Target, the THUMP domain of the probable tRNA sulfurtransferase from Ureaplasma parvum serovar 3: KQIIDDLKEVYGIAFICIAYQVDKELSEIQLACKEFINDYEQTFKIEARRSDKSFKYNSMEIKQMCAAYLLQNSPLLKVDVHRPQLLINIEIKYDCAIVYGHK

Starting binder, a nanobody (VHH): EVQLVESGGGVVQPGGSLRLSCAASGFSISGFIMFWYRQAAGIERELIASILPRGIATYVDSVKGRFTISRDNSENTMYLQMNSLRAEDTGLYYCAALDYDDYGNARYWGQGTLVTVSS

Co-folded model of the target and the binder:
């Protein structure tokens, strides 16, 4: 926590977050999303974009299938696309997928 | 009025088969991602299968190879073919629909059909 605050002061970094790099498999991406979930009531939103347009699923499908997975695994979660307490970002690249979250 | 009505549930012995149907009225499923969920007594509702408008299906590991989700947009109906049924497949099976151009919680839910797998 302290190190993160120091980095923002020195470099002018807009934000710092934990990110997971996983294989480009939907199940791996879903598990990475689950790592951001807590055991209390919380609203979330998923954003997805694809640098690799050849990926099997489009951005909306990725969002929908990951949100369904999280809701199944965490009954206290709710989706809020306008003012989420937790924003999970998914980036599909040509050699991997990146999943990161911030509040 | 919008409805999703499940049918085809019943009592079956281990190793048996059942085919569930989810008939939609009041909207066309052609623009929706369709889901099957199941809920065993005392356990959280579990997403087990999904199918995109273009027919791509996904399954949780516990049902992969035994269950097949399919859709017939012209009959406005989704199906779940369940083979090699096990006692742990017992539960209330729900269908759900999520608008393809939206995401989040499913937009419509059925009331469920009971599947009991017992000797």
């Amino acid at each position: 926590k302290q190190i993160i605050d120091d980095l923002k002061e020195v470099y002018g970094i807009a934000f710092i977050c934990i990110a997971y790099q996983v294989d480009k498999e939907l199940s791996e991406i879903q598990l990475a999303c689950k790592e951001f979930i807590n055991d209390y009531e919380q609203t979330f939103k998923i954003e997805a974009r694809r640098s690799d347009k050849s990926f099997k699923y489009n951005s909306m499908e990725i969002k929908q299938m990951c949100a369904a997975y999280l809701l199944q695994n965490s009954p206290l979660l709710k989706v809020d696309v306008h003012r989420p307490q937790l924003l999970i970002n998914i980036e599909i690249k040509y050699d991997c997928a990146i999943v990161y979250g911030h509040k | 009025e919008v409805q999703l009505v499940e049918s085809g549930g019943g009592v079956v012995q281990p190793g048996g088969s059942l085919r569930l149907s989810c008939a939609a009225s009041g909207f066309s499923i052609s623009g929706f991602i369709m889901f099957w969920y199941r809920q065993a007594a005392g356990i959280e509702r579990e997403l087990i299968a999904s199918i995109l408008p273009r027919g791509i299906a996904t399954y949780v590991d516990s049902v992969k190879g035994r269950f097949t989700i399919s859709r017939d947009n012209s009959e406005n109906t989704m199906y779940l073919q369940m083979n090699s049924l096990r006692a742990e497949d017992t539960g209330l099976y729900y269908c759900a629909a999520l608008d393809y151009d939206d995401y989040g919680n499913a937009r419509y839910w059925g009331q469920g059909t009971l599947v009991t797998v017992s000797s």

The site centres on a target helix spanning Met60 to Gln72. Around it lie the target's strand residues Lys45 to Glu47 and Val79, and its loop residues Lys56 to Asn58, Val81 and His82. Numbering is sequential along each chain and follows no antibody scheme.

None of these binders has been made or assayed; structures and binding effects alike are predictions. Each mutant is built on, and compared with, the best binder so far, called the template.

## Mutant 1: p.Asn105Ser

Binder Asn105, in CDR3, grazes target Leu71 and Val79. The predicted effect of p.Asn105Ser on binding is positive. Serine settles against Val79 and the pose shifts: binder Ile33 gains packing with target Met65 and binder Tyr37 with target Gln72, while binder Leu47 leaves target Ala68. The shorter side chain may permit a closer fit. This mutant becomes the template.

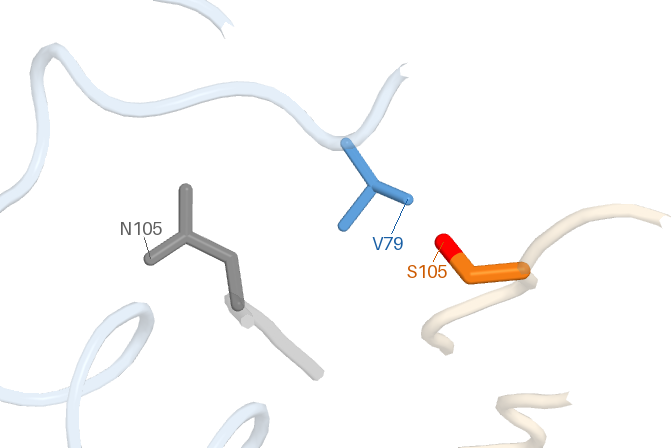
The p.Asn105Ser change by target Val79, with the old binder overlaid on the new pose (old side chain gray, new orange, target residues blue). Here and below, any dashes link polar atoms that lie close in one sampled model; some don't hold up in repeat predictions, and the text doesn't count them.

## Mutant 2: p.Phe35Ser

Binder Phe35, in CDR1, rests on target Ala68. Entry for p.Phe35Ser: relative to the template, predicted binding deteriorates sharply. The mutant cannot be placed reliably on the target. Alanine offers a low, nonpolar surface that a ring can cover and a small polar serine probably cannot.

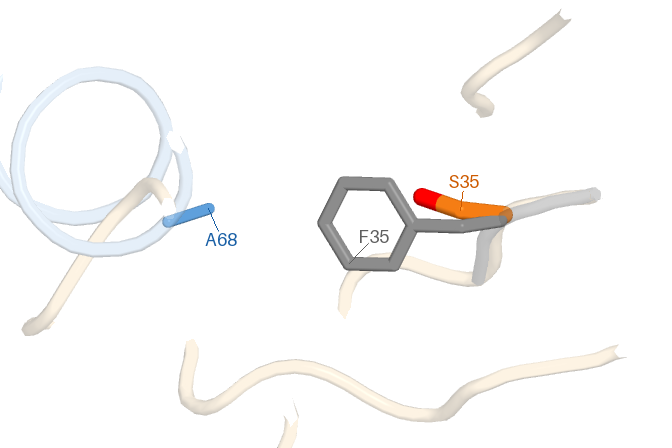
The p.Phe35Ser change by target Ala68, overlaid on the template's pose.

## Mutant 3: p.Asp101Trp

Binder Asp101, in CDR3, lies against target Met60. When p.Asp101Trp is applied, binding is expected to weaken greatly. Tryptophan still meets Met60, but binder Leu98 loses target Ala68 and binder Tyr100 loses target Lys63. The bulky indole may unsettle the surrounding loop.

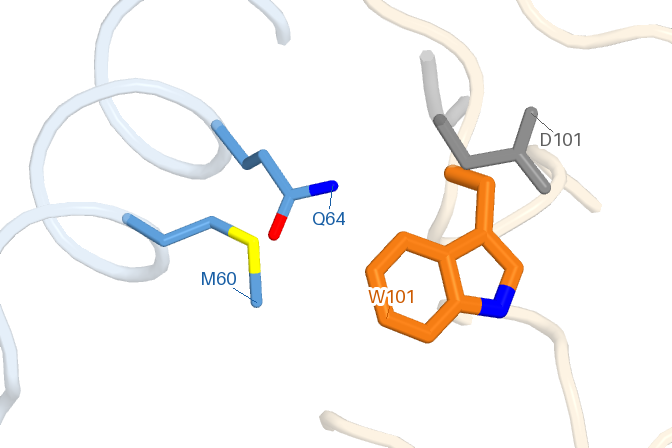
The p.Asp101Trp change by target Met60 and Gln64, with the old binder overlaid on the new pose.

## Mutant 4: p.Leu98Phe

Binder Leu98, in CDR3, touches target Ala68. The modelled effect of p.Leu98Phe on binding is positive. The ring spreads across target Gln64, Ala67, Ala68 and Leu71, probably covering the helix face more fully. Binder Tyr37 gains a hydrogen bond to target Gln72, and target Gln64 trades its bond with binder Tyr100's backbone for one with binder Asp99. The change joins the template.

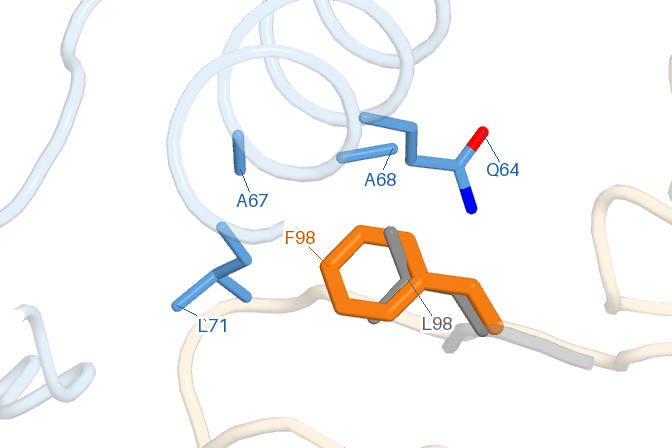
The p.Leu98Phe change by target Gln64, Ala67, Ala68 and Leu71.

## Mutant 5: p.Asp102Gly

Binder Asp102, in CDR3, forms a salt bridge with target Lys63. Entry for p.Asp102Gly: computed binding deteriorates greatly. Glycine only brushes target Val81, and new packing of binder Arg107 on target Leu71 does not compensate. The lost charge pair is the likely cost, perhaps along with a looser loop.

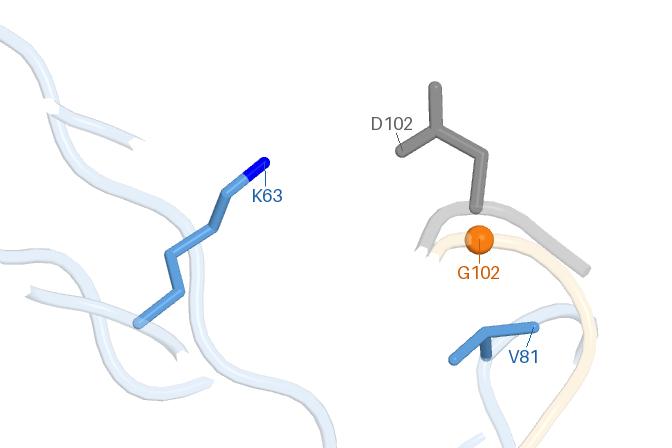
The p.Asp102Gly change by target Lys63 and Val81.

## Mutant 6: p.Ser105Arg

Binder Ser105 sits against target Val79. When p.Ser105Arg is applied, binding is predicted to weaken sharply. Arginine hardly engages Val79, and the pose shifts, breaking the hydrogen bond from binder Tyr37 to target Gln72 and drawing binder Phe98 off target Ala67. Serine outranks both asparagine and arginine, suggesting that room here is limited.

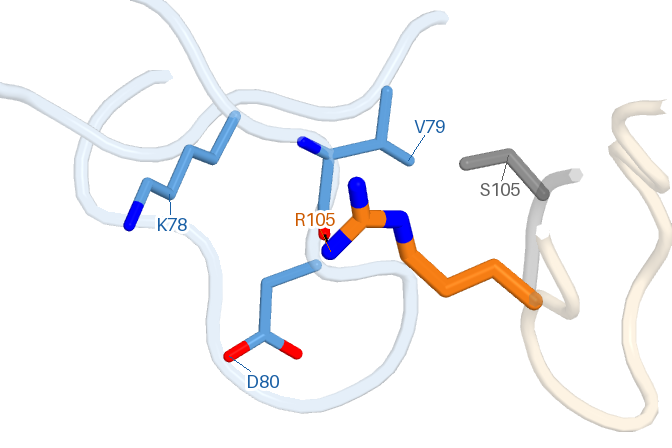
The p.Ser105Arg change by target Lys78, Val79 and Asp80.

## Mutant 7: p.Tyr103Met

Binder Tyr103, in CDR3, lies against the helix in the starting design but only skims target Val81 and His82 in the template. The predicted effect of p.Tyr103Met on binding is strongly negative. Methionine skims the same residues, so the contacts do not explain the loss.

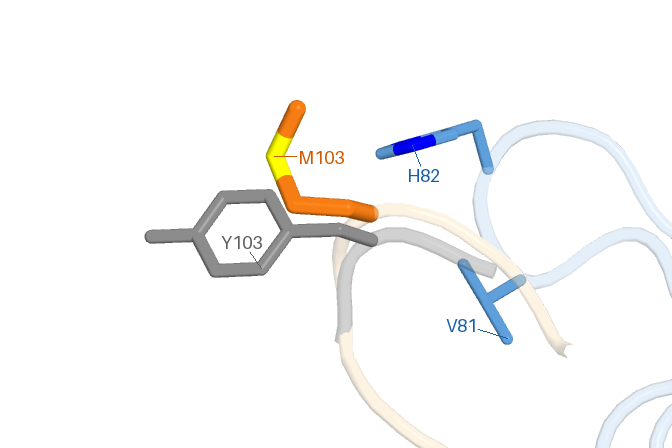
The p.Tyr103Met change by target Val81 and His82.

## Mutant 8: p.Phe98Tyr

Binder Phe98 covers target Gln64, Ala67, Ala68 and Leu71. Entry for p.Phe98Tyr: relative to the template, modelled binding deteriorates. Tyrosine loses Gln64 but keeps the rest. Its hydroxyl may be awkward to accommodate on this largely nonpolar patch.

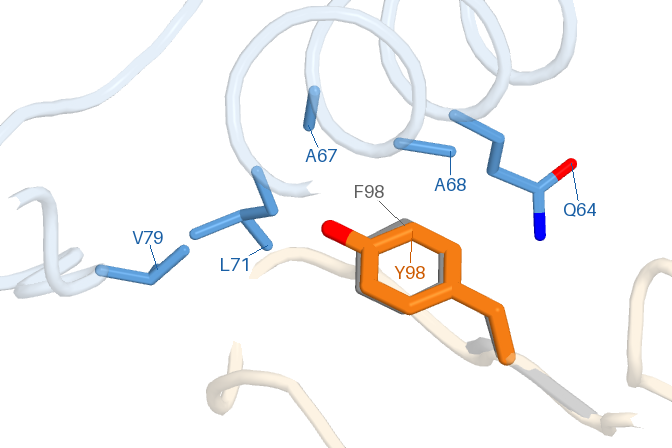
The p.Phe98Tyr change by target Gln64, Ala67, Ala68, Leu71 and Val79.

## Mutant 9: p.Phe98Ile and p.Asp102Ile

Binder Phe98 lies across the helix, and binder Asp102 pairs with target Lys63. When both become isoleucine, binding is expected to weaken greatly. Ile98 just reaches target Leu71, Ile102 finds no lasting partner, and the pose shifts. Losing the ring and losing the charge probably both matter, though their shares cannot be separated.

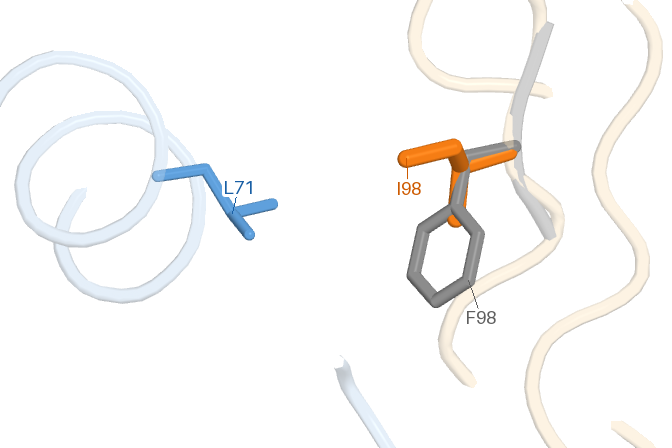
The p.Phe98Ile change by target Leu71, with the old binder overlaid on the new pose.

## Mutant 10: p.Ile33Val and p.Asp99Tyr

Binder Ile33, in CDR1, rests on target Gln64 and Met65, and binder Asp99, in CDR3, hydrogen-bonds to that glutamine. The computed effect of p.Ile33Val with p.Asp99Tyr on binding is positive. Valine keeps the same partners, while Tyr99 has no persistent contact with the target. The contacts leave the gain unexplained, and neither change can be credited alone. Both enter the template.

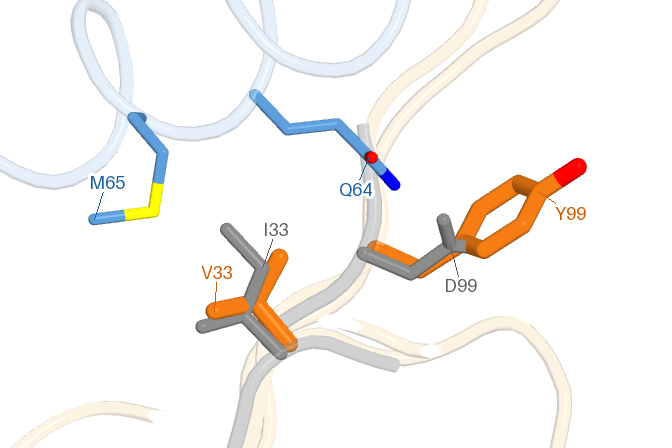
The p.Ile33Val and p.Asp99Tyr changes with target Gln64 and Met65.

## Mutant 11: p.Asp101Glu and p.Tyr103Arg

Binder Asp101 meets target Met60, and binder Tyr103 grazes target Val81 and His82. Entry for p.Asp101Glu with p.Tyr103Arg: predicted binding deteriorates. Both new residues keep the old contacts, leaving no visible cause. The result fits the preference for tyrosine seen in mutant 7, but the longer acid may also contribute.

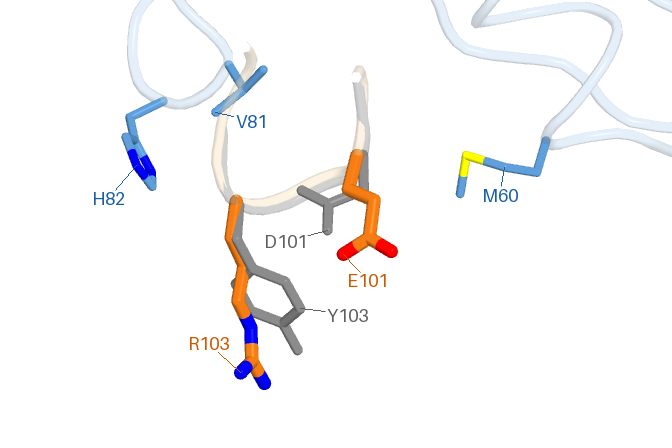
The p.Asp101Glu and p.Tyr103Arg changes with target Met60, Val81 and His82.

## Mutant 12: p.Tyr100Gly and p.Asp101Arg

Binder Tyr100, in CDR3, hydrogen-bonds to the backbone of target Ile46 and nestles among target Lys63, Gln64, Ala67, Val79 and Val81; binder Asp101 touches target Met60. When p.Tyr100Gly and p.Asp101Arg are applied, binding is predicted to weaken sharply. No dependable pose emerges. Emptying the space between helix and strands is a plausible cause, although the charge reversal may add to it.

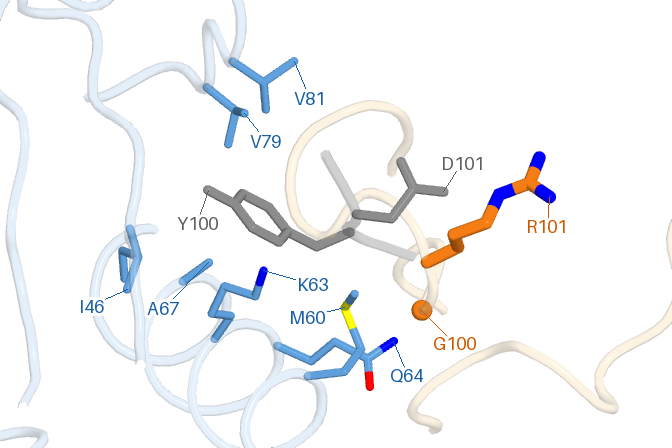
The p.Tyr100Gly and p.Asp101Arg changes overlaid on the template's pose, with target Ile46, Met60, Lys63, Gln64, Ala67, Val79 and Val81.

## Mutant 13: p.Gly104Ile

Binder Gly104, in CDR3, lightly touches target Val81. The modelled effect of p.Gly104Ile on binding is roughly neutral. Isoleucine touches Val81 just as lightly, and the backbone of binder Tyr103 gains a hydrogen bond to target His82. The added side chain probably buries little surface. The template keeps glycine.

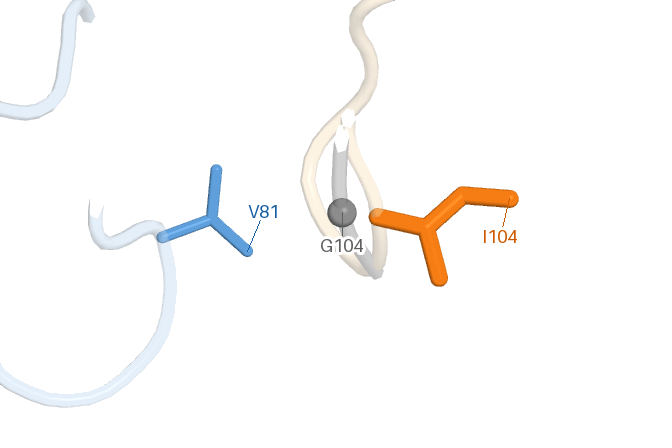
The p.Gly104Ile change by target Val81.

## Mutant 14: p.Gly104Glu

Binder Gly104 again starts at the fringe of target Val81. Entry for p.Gly104Glu: predicted binding persists about unchanged. Glutamate only brushes Val81, the bond to target His82 appears again, and binder Arg107 meets target Leu71. Tolerance of both nonpolar and charged side chains suggests a position facing solvent. The template stands.

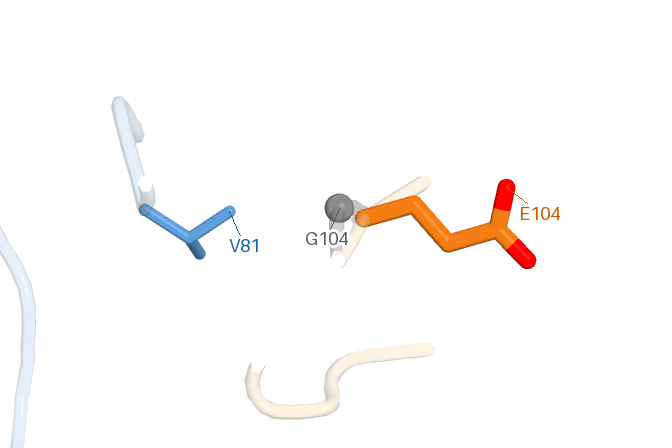
The p.Gly104Glu change by target Val81.

## Mutant 15: p.Phe35Tyr

Binder Phe35 covers target Ala68. When p.Phe35Tyr is applied, binding is expected to weaken. Tyrosine makes only glancing contact with target Met65, Ala68 and Gln72. The hydroxyl may keep the ring from seating closely.

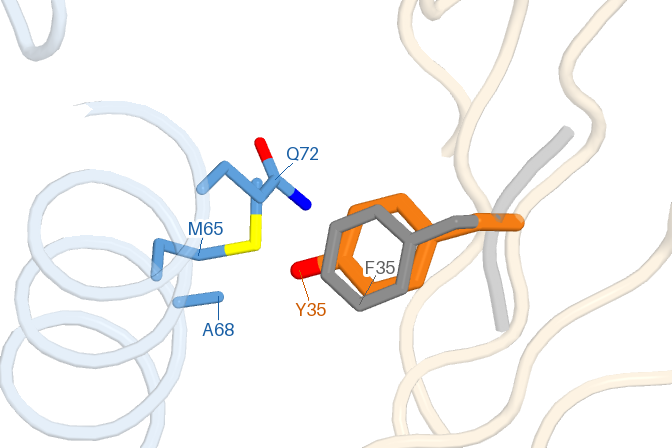
The p.Phe35Tyr change by target Met65, Ala68 and Gln72.

## Mutant 16: p.Tyr100Gln

Binder Tyr100 spans the target helix, Val79 and Val81, and bonds to the backbone of target Ile46. The computed effect of p.Tyr100Gln on binding is strongly negative. Glutamine retains the valines but loses the helix and the hydrogen bond. It probably lacks the breadth and reach of the phenol ring.

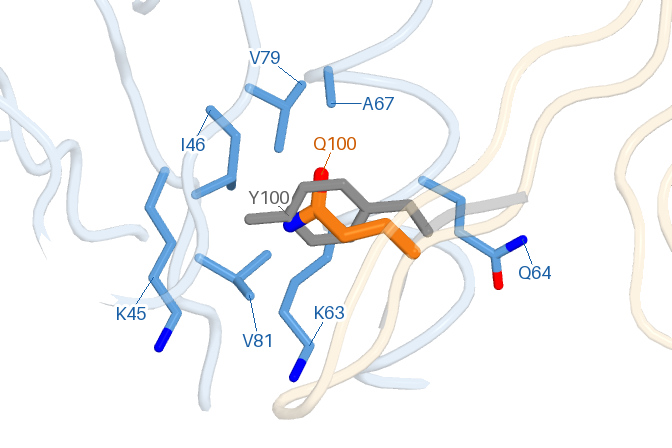
The p.Tyr100Gln change by target Lys45, Ile46, Lys63, Gln64, Ala67, Val79 and Val81.

## Mutant 17: p.Phe35Pro

Binder Phe35 lies on target Ala68. Entry for p.Phe35Pro: relative to the template, predicted binding deteriorates. Proline holds no stable contact. Binder Val33 takes over Ala68, while binder Gly31 and Phe98 lose contacts with target Gln64. As with serine and tyrosine, the likely cost is the loss of a well-seated nonpolar ring.

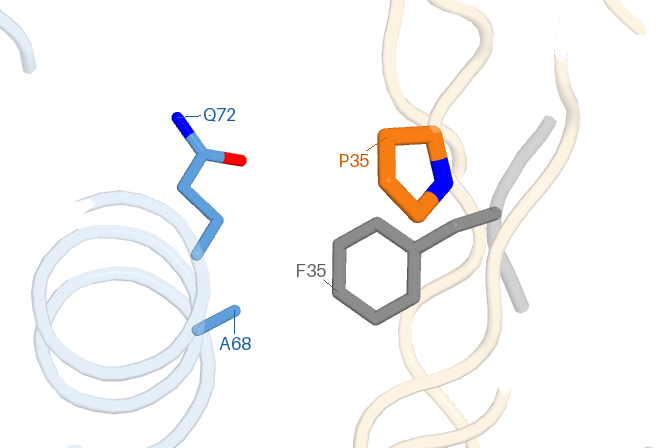
The p.Phe35Pro change with target Ala68 and Gln72.

## Final template

The best design is mutant 10, which carries p.Ile33Val, p.Leu98Phe, p.Asp99Tyr and p.Asn105Ser. Its modelled interface is confident, and it is predicted to bind far better than the start.

Final sequence: EVQLVESGGGVVQPGGSLRLSCAASGFSISGFVMFWYRQAAGIERELIASILPRGIATYVDSVKGRFTISRDNSENTMYLQMNSLRAEDTGLYYCAAFYYDDYGSARYWGQGTLVTVSS

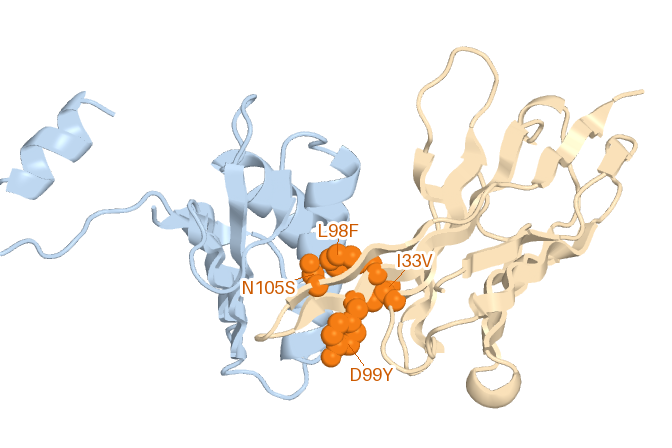
The final complex, with the target pale blue, the binder pale orange and side chains that differ from the start as orange spheres.

## What the target wants

The predictions favor aromatic cover of the target helix. Binder positions 35 and 98 do best with phenylalanine around target Ala68, and even tyrosine falls short at either. Binder position 100 favors tyrosine, which fills the space beside the helix and bonds to the backbone of target Ile46.

Around this core, the predictions favor aspartate at binder 102, opposite target Lys63, and a small serine at binder 105, against target Val79. Binder Tyr103 is worth keeping despite its sparse contacts, and binder Val33 and Tyr99 are supported only as a pair. The model also pairs binder Tyr37 with target Gln72, binder Arg54 with target Glu61, and binder Leu52 and Ile56 with target Tyr57, though no mutant probes them.

Binder position 104 tolerates both replacements tried. Elsewhere, the predictions argue against bulky residues at 101 or 105, removing the acid at 102, adding a hydroxyl at 35 or 98, and giving up the rings at 35, 98, 100 or 103.